# Fitting a helical minibinder to 8-oxo-dGTP diphosphatase

This site on 8-oxo-dGTP diphosphatase from Bacillales poses a mixed chemical problem: greasy side chains on its strands lie among lysines, arginines and glutamate-rich loops. A binder, here 67 residues long, has to cover that surface without stranding charges away from water. All structures and binding effects described here are computed, and none has been tested by experiment.

Target: MQRVTNCVLVKDGHVLLLKKPRRGWWVAPGGKMEQGESIREACVREYREETGVYLKKPQLKGVFTFVMKRGEEVVSEWMMFTFFAEHFDGENVLQCEEGELAWHPIEQIPTLPMAPGDYHIIDYVIKGTGIMYGTFTYTEEFELLSYRLDPS

Starting binder: NENEGENEESDEKRREVLRYLRKYLRKHGEDMSIQEIARFTKDYAKEKGFDDEEAYFIAFLMVREFQ

This is the structural model for those sequences.
């Protein structure tokens, strides 16, 4: 079972996001968990690698299953663990190999180009309490077919 | 130790596949649709011996990286 982590970092009403260079989509920085890591260790490592920032005590706020279908057949599943953080050390870079980093006002997030599922995840991570659970189902062309959220 | 050797070999193969895919897509990816990127990366990973679950996950990583 593959595992991916990301983190929504908030400071002074702003979120640090990564703009992908080809389509200009904004994402929360993160990446693949490696063998032997805890999900929090993977979150901190991937975030530092992409942004230069050292997250302090990121809190787990989302646990999601991603399902990829070919027709009615499930061909792949993986999990995403979404963290929330308000404290960090260091300074973010403005550019990394994967794109441009910028701080955005939280209220501007709905206007940013993003994958449809990411709007829901970021909104719940910032505003919700506890841990949000959910399942997102995609076609093999990465079109969102459906999602279920388990709100608390 | 047997599991350690298999894990290291599998990890090395995955890194090699990702390195090739990144190099290829950095050069050619702007001329490819999302569907073409997904299919190409999935097919390449399967050719290199990954099963469906891993191959589609690799496609997910590449599609997201090259957006």
């Amino acid at each position: 079972m593959q595992r991916v982590t990301n983190c929504v970092l908030v400071k002074d009403g702003h979120v640090l996001l990564l703009k992908k260079p080809r389509r200009g989509w904004w994402v929360a920085p993160g990446g693949k968990m490696e063998q032997g890591e805890s999900i929090r260790e993977a979150c901190v490592r991937e975030y530092r690698e992409e942004t230069g920032v050292y997250l302090k005590k990121p809190q787990l706020k989302g646990v999601f299953t991603f399902v990829m279908k070919r027709g009615e057949e499930v061909v792949s599943e993986w999990m995403m663990f979404t963290f929330f953080a308000e404290h960090f050390d260091g300074e973010n870079v403005l550019q990394c190999e994967e794109g441009e980093l910028a701080w955005h006002p939280i209220e501007q997030i709905p206007t940013l180009p993003m994958a449809p599922g990411d709007y829901h995840i970021i909104d719940y991570v910032i505003k919700g309490t506890g841990i949000m659970y959910g399942t997102f189902t995609y076609t093999e062309e990465f079109e969102l077919l459906s999602y279920r959220l388990d709100p608390s | 130790n047997e599991n350690e050797g298999e894990n290291e070999e599998s990890d090395e193969k995955r890194r090699e596949v990702l390195r090739y895919l990144r190099k290829y897509l950095r050069k050619h990816g702007e001329d490819m649709s999302i569907q073409e990127i997904a299919r190409f990366t999935k097919d390449y990973a399967k050719e290199k011996g990954f099963d469906d679950e891993e191959a589609y996950f690799i496609a997910f990583l590449m599609v997201r990286e090259f957006q």

Each design mutates the parent, meaning the best binder so far.

## The third helix and the tail

With D11P, F60S and Q67I, would the complex be more or less stable? Binder Asp11 grazes target Gln35, and Phe60 rests on target Trp78 and Phe142. Binder Gln67 meets target Lys20 and Trp25 and pairs backbones with Arg22 and Arg23.

Prediction: Less stable. No reliable bound arrangement emerges. Losing an aromatic ring is a plausible cause, but the three mutations cannot be separated.

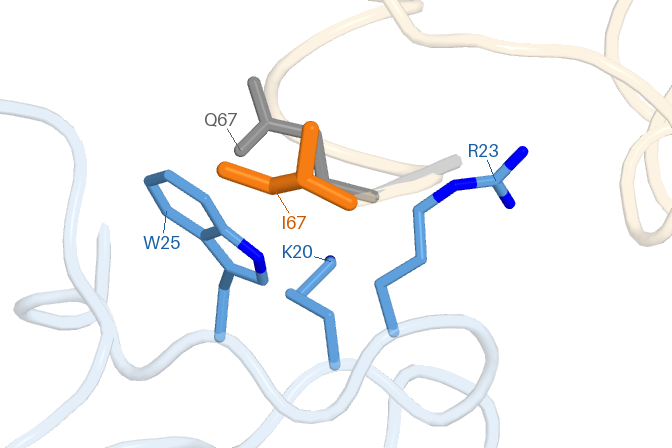
Q67I, with the old side chain gray, the new one orange, and target Lys20, Arg23 and Trp25 blue. Only one of the repeated predictions is pictured each time, with dashes for its possible hydrogen bonds; the text follows the consensus of the predictions, so the two can differ.

Are E53P and Y56A likely to make the binder stickier? Both original residues touch target Ser76, and Tyr56 also lies against target Met68, Val75 and Glu140, hydrogen-bonding to Arg70 and Glu140.

Prediction: No, likely far less sticky. The binder's placement becomes uncertain, perhaps because alanine supplies neither tyrosine's broad face nor its hydroxyl.

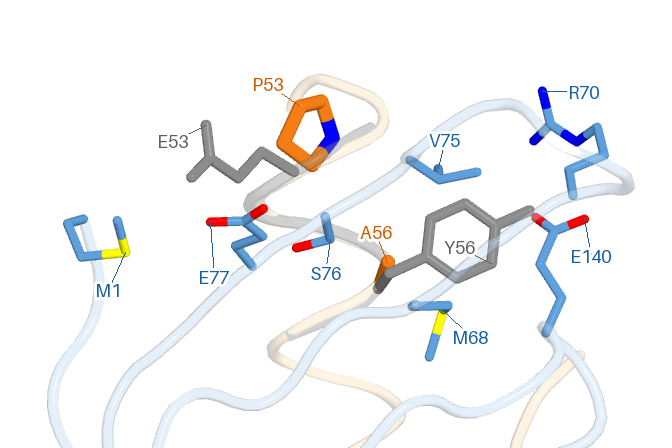
Y56A and E53P near target Met68, Arg70, Ser76 and Glu140.

How do R64P and Q67M change binding? Binder Arg64 brushes target Lys20, while Gln67 holds the target's Arg22–Arg23 backbone.

Prediction: They erode it severely, leaving no dependable model of the complex. Proline lacks an amide hydrogen and may disrupt this late turn of the helix.

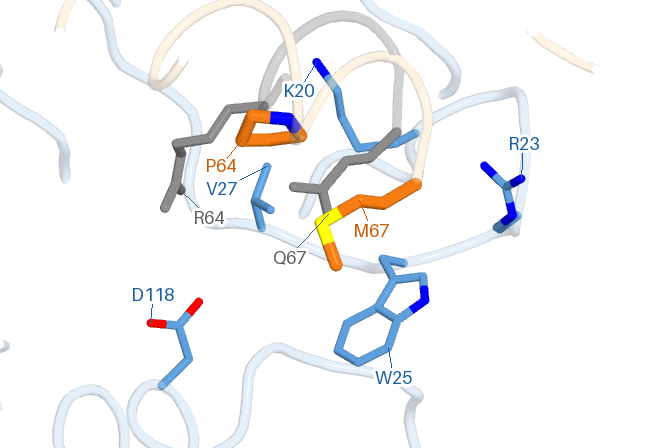
Q67M and R64P near target Lys20, Arg23 and Trp25.

Does the R64Q, E65A design bind more tightly or more loosely than the parent? Both original residues meet target Lys20, and Glu65 sits against the similarly charged target Glu98.

Prediction: More tightly, so it becomes the parent. Gln64 makes a backbone hydrogen bond to target Lys20, and Ala65 still touches target Glu98. Relief of charge repulsion is a likely contributor, though neither mutation is tested alone.

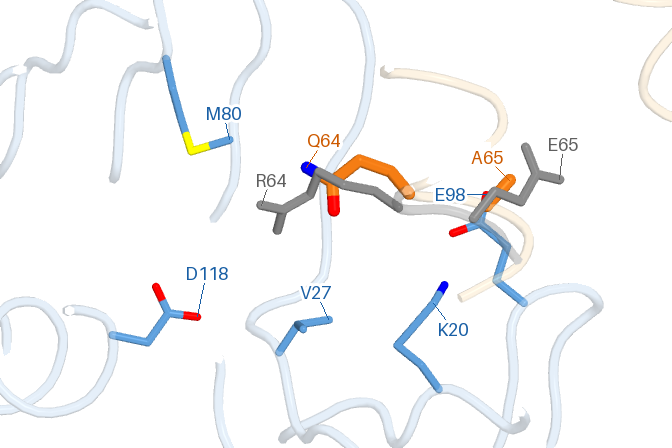
R64Q and E65A near target Lys20 and Glu98.

If E30D, I34V and F60L go in, is the complex more or less stable? Binder Glu30 and Ile34 skim the target's Arg22 loop, while Phe60 now contacts target Val4, Trp78 and Phe142.

Prediction: Much less stable, with no trustworthy placement. All three side chains shrink, and leucine may cover the hydrophobic patch too sparsely.

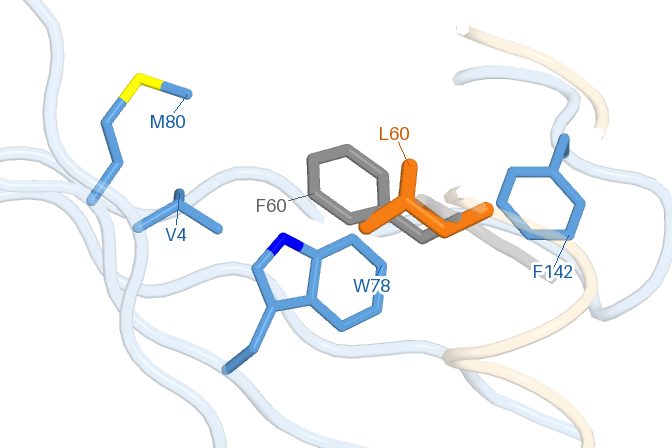
F60L among target Val4, Trp78, Met80 and Phe142.

Should E30R and Q67N make the binder stickier? Binder Glu30 hardly reaches target Arg22; Gln67 leans on target Lys20 besides pairing with the loop backbone.

Prediction: No, likely less sticky. Arg30 remains peripheral, and Asn67 keeps the backbone bonds but loses the packing against target Lys20. Its shorter reach, or the added positive charge near target Arg22, could be responsible.

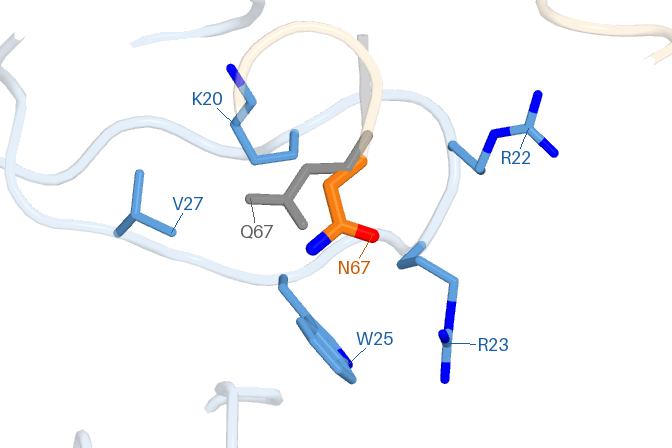
Q67N beside target Lys20, Arg22 and Arg23.

What do R15I and Q64R do to binding? Binder Arg15 lightly touches target Glu34, and Gln64 has its backbone bond to target Lys20.

Prediction: They erode it. Ile15 finds no lasting partner, while Arg64 keeps the bond. The contacts explain little, although restoring a positive charge near a lysine may be unfavorable.

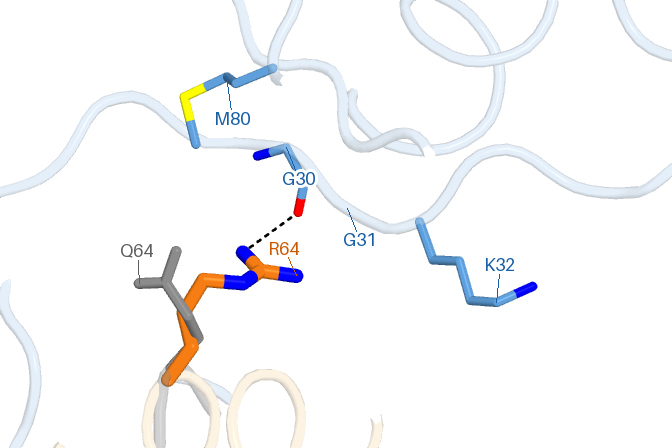
Q64R with target Lys32 and Met80.

## The strand surface and its borders

Does the E53P, F60W design bind more tightly or more loosely? Binder Glu53 makes backbone bonds to target Val75 and Ser76, and Phe60 lies on target Val4, Trp78 and Phe142.

Prediction: More tightly, and both mutations carry forward. Trp60 keeps those partners and adds target Met80, while Pro53 retains the bond to target Ser76. The larger ring may fill the patch better, and proline often suits a helix's first turn; either could contribute.

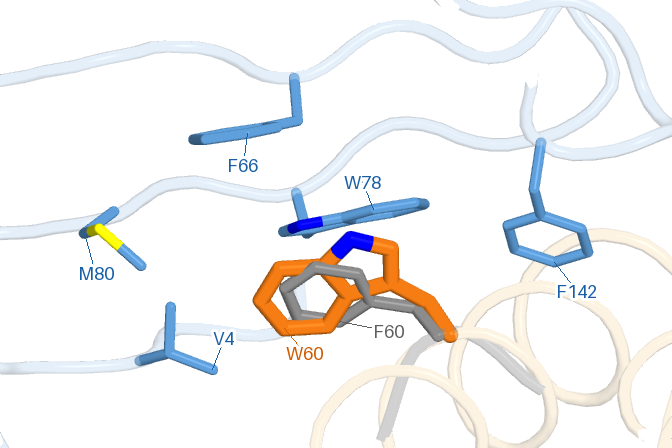
F60W among target Val4, Phe66, Trp78, Met80 and Phe142.

Would N7P and Y56A leave the complex more or less stable? Binder Asn7 grazes target Gln35, while Tyr56 spans target Met68, Arg70, Val75, Ser76 and Glu140.

Prediction: Less stable. Pro7 stays marginal, and Ala56 reaches only target Met68. A new salt bridge from binder Lys42 to target Glu140 apparently cannot repay the lost packing and hydrogen bonds.

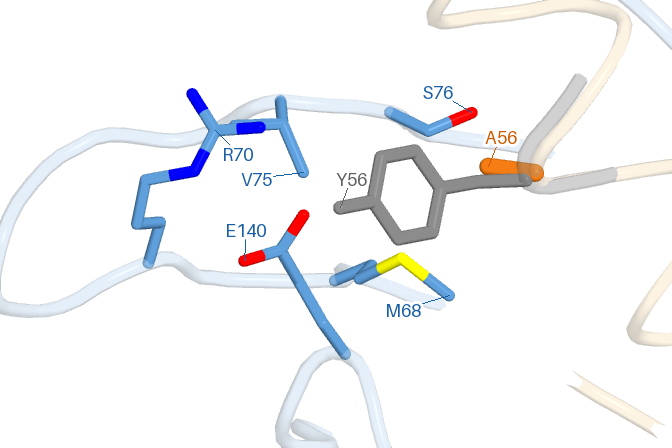
Y56A facing target Met68, Arg70, Val75 and Glu140.

Are R22Y and Y56W likely to give a stickier binder? The binder's own Arg22 forms a salt bridge with target Glu98, and Tyr56 hydrogen-bonds to target Arg70 and Glu140.

Prediction: No, likely far less sticky. Tyr22 gives up the bridge, and Trp56 settles against target Met68, Glu140 and Phe142 without either hydrogen bond. Extra aromatic surface seems a poor trade for these polar links.

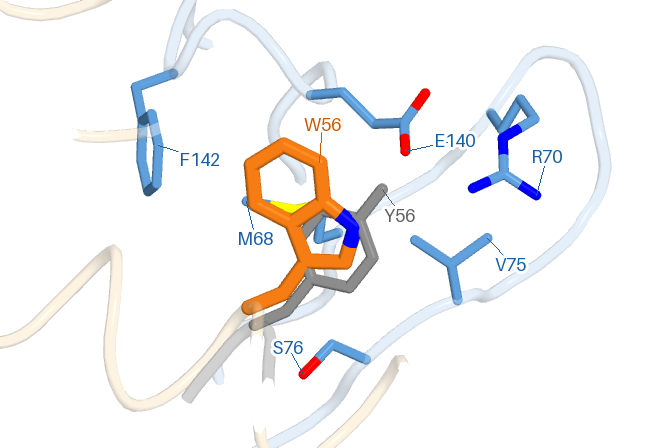
Y56W near target Met68, Arg70, Glu140 and Phe142.

How is binding affected by R14M, A38G and A59G? Binder Arg14 is close to the positive target Lys32, and both alanines touch target Phe142.

Prediction: They boost it, and this design becomes the parent. Met14 lies against target Lys32, plausibly replacing repulsion with nonpolar contact. The glycines scarcely touch target Phe142 and may let the interface resettle: binder Trp60 exchanges target Val4 for Phe66 and Tyr138, and binder Gln35 hydrogen-bonds to target Glu143. The credit belongs to the set.

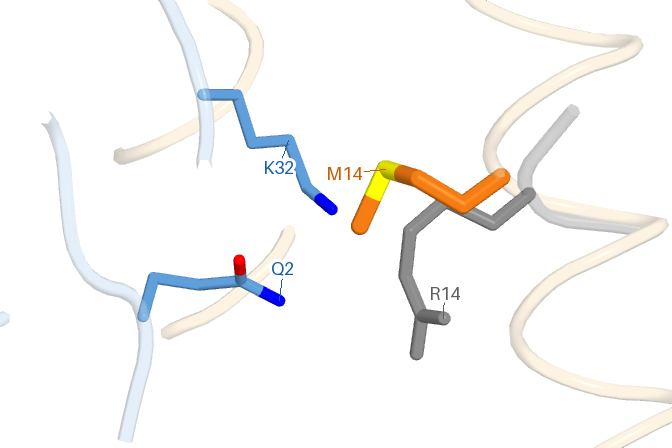
R14M beside target Gln2 and Lys32.

Is the D51S, Y56A design a tighter or looser binder than the parent? Binder Asp51 has no regular partner, whereas Tyr56 now touches target Met68, Val75, Glu140 and Phe142 and bonds to Arg70.

Prediction: Far looser. The binder docks differently, with Ala56 against target Gly117, His120 and Ile121 and Ser51 just reaching target Leu149. This suggests that the tyrosine helps set the orientation.

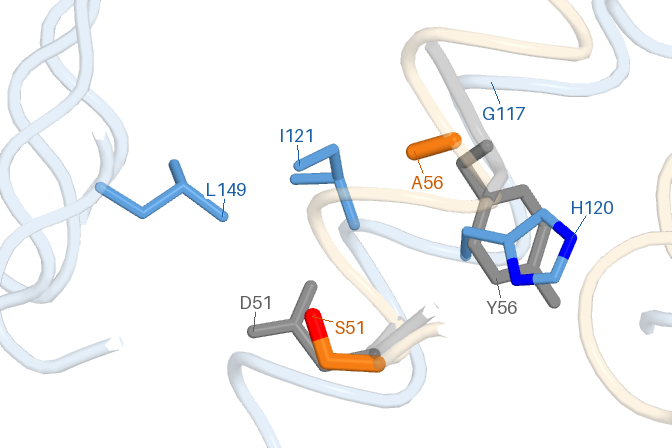
Y56A and D51S near target Gly117, His120, Ile121 and Leu149, with the parent laid onto the variant's pose.

## The rim and its links to the center

With N7P and D52E, would the complex be more or less stable? Binder Asn7 rests on target Gln35, and Asp52 only brushes target Arg70 and Val75.

Prediction: About equally stable, so the parent stays. Pro7 keeps its contact, and the longer Glu52 forms a salt bridge with target Arg70. The loss of binder Gln35's bond to target Glu143 may offset that gain.

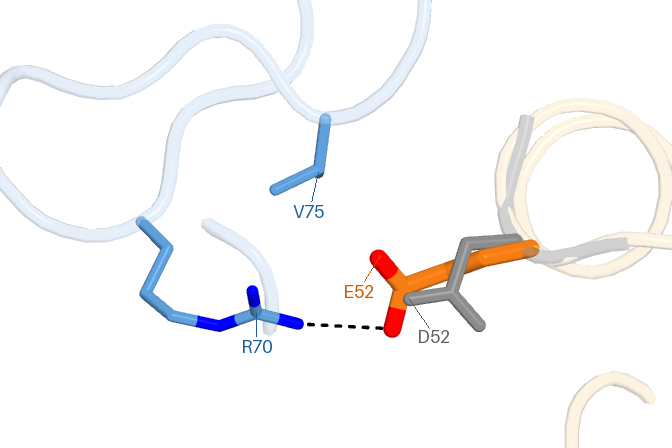
D52E beside target Arg70 and Val75.

Will G5L and T41S make the binder stickier? Neither Gly5 nor Thr41 consistently touches the target.

Prediction: No, likely unchanged, and neither is kept. The new residues also stay off the target, which probably explains the result, although binder Asp52 gains a salt bridge to target Arg70.

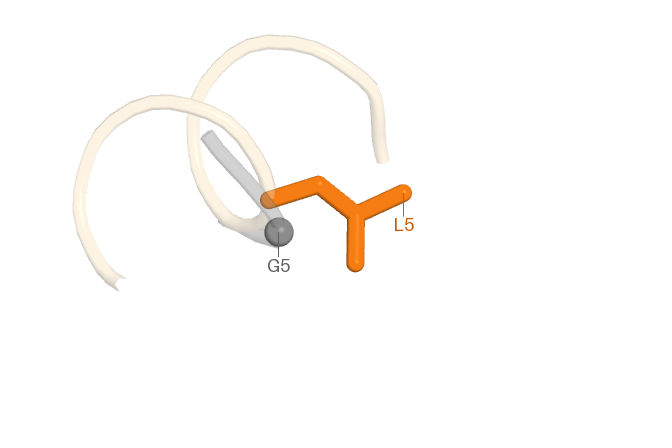
G5L, with no target residue close enough to draw.

What happens to binding with H28N and Y56A? Binder His28 makes no persistent contact, while Tyr56 covers the patch around target Met68 and bonds to Arg70.

Prediction: It erodes sharply, and the binder cannot be placed with confidence. Removing the tyrosine is the likelier cause, given the other designs that lack it.

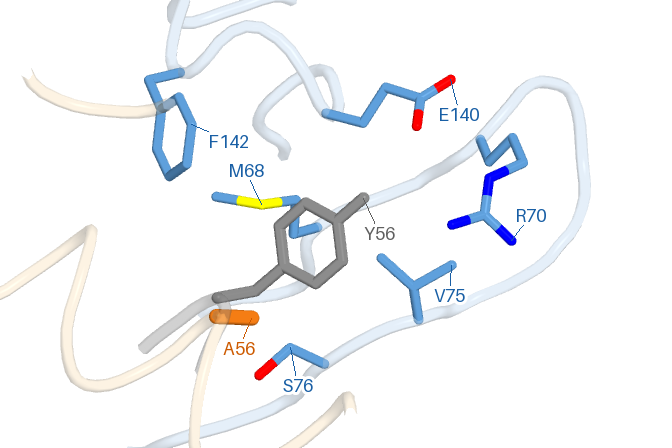
Y56A laid onto the parent's pose, near target Met68, Arg70, Val75 and Phe142.

Does the N7P, R39K design hold the target more tightly or more loosely? Binder Asn7 touches target Gln35, and Arg39 forms a salt bridge with target Glu141.

Prediction: Much more loosely. The binder shifts, Pro7 loses contact, and Lys39 merely grazes target His120. Since N7P is tolerated alongside D52E, suspicion falls on lysine, which lacks arginine's reach and forked hydrogen-bonding tip.

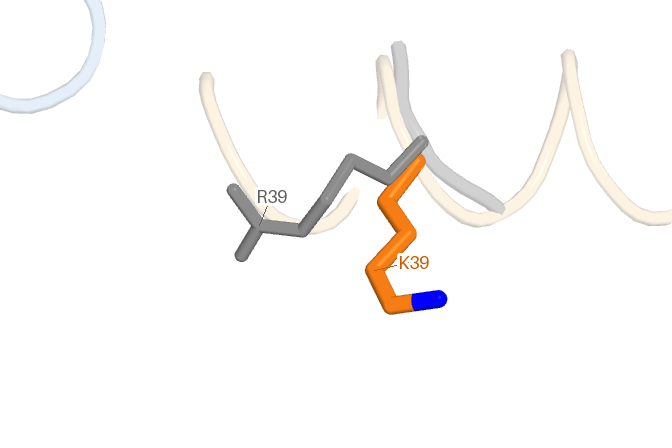
R39K, with the parent laid onto the variant's pose and no target residue close enough to draw.

How do R15K and R22K alter binding? Binder Arg15 and Arg22 make only glancing contact with target Glu34 and Glu98, respectively.

Prediction: They leave it about as is and are not adopted. Each lysine forms a salt bridge with its glutamate, but competition from water may make these worth little. Binder Phe66 also loses its backbone bond to target Arg22.

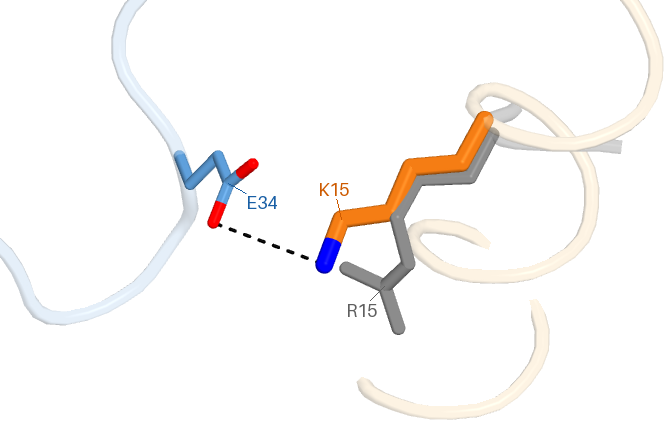
R15K beside target Glu34.

## The whole interface

The best design carries R14M, A38G, E53P, A59G, F60W, R64Q and E65A, and is predicted to bind far better than the starting binder.

Its sequence: NENEGENEESDEKMREVLRYLRKYLRKHGEDMSIQEIGRFTKDYAKEKGFDDPEAYFIGWLMVQAFQ

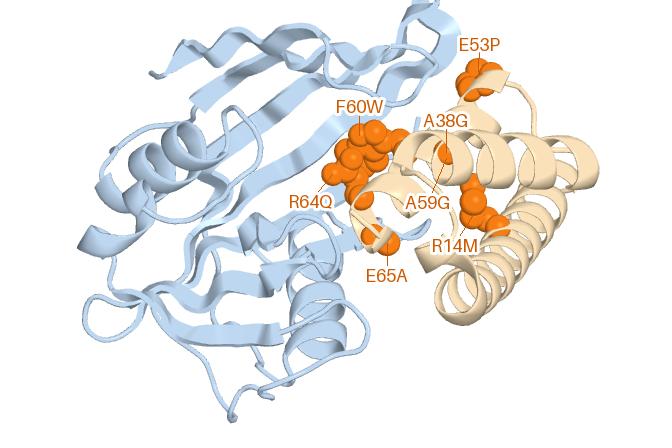
The final complex, with the target pale blue, the binder pale orange, and side chains that differ from the start as orange spheres.

The predictions favor an aromatic face on the binder's third helix. Tyr56 combines packing with a hydrogen bond to target Arg70, and every design replacing it fares worse. Trp60 covers target Phe66, Trp78 and Tyr138. Phe57, never varied, lies on target Gln2, Val4, Lys32 and Trp78.

Around that face, they favor uncharged binder residues where like charges would meet: Met14 by target Lys32, Gln64 by target Lys20 and Ala65 by target Glu98. They also favor keeping binder Arg39 opposite target Glu141 and Gln67 along the target's Arg22 loop.

Because the mutations come in groups, these preferences remain inferences. Designs that add salt bridges at the rim show no clear predicted gain. The models argue against alanine or tryptophan at binder position 56, smaller side chains at 60, and proline late in the third helix, although the best design has one near that helix's start.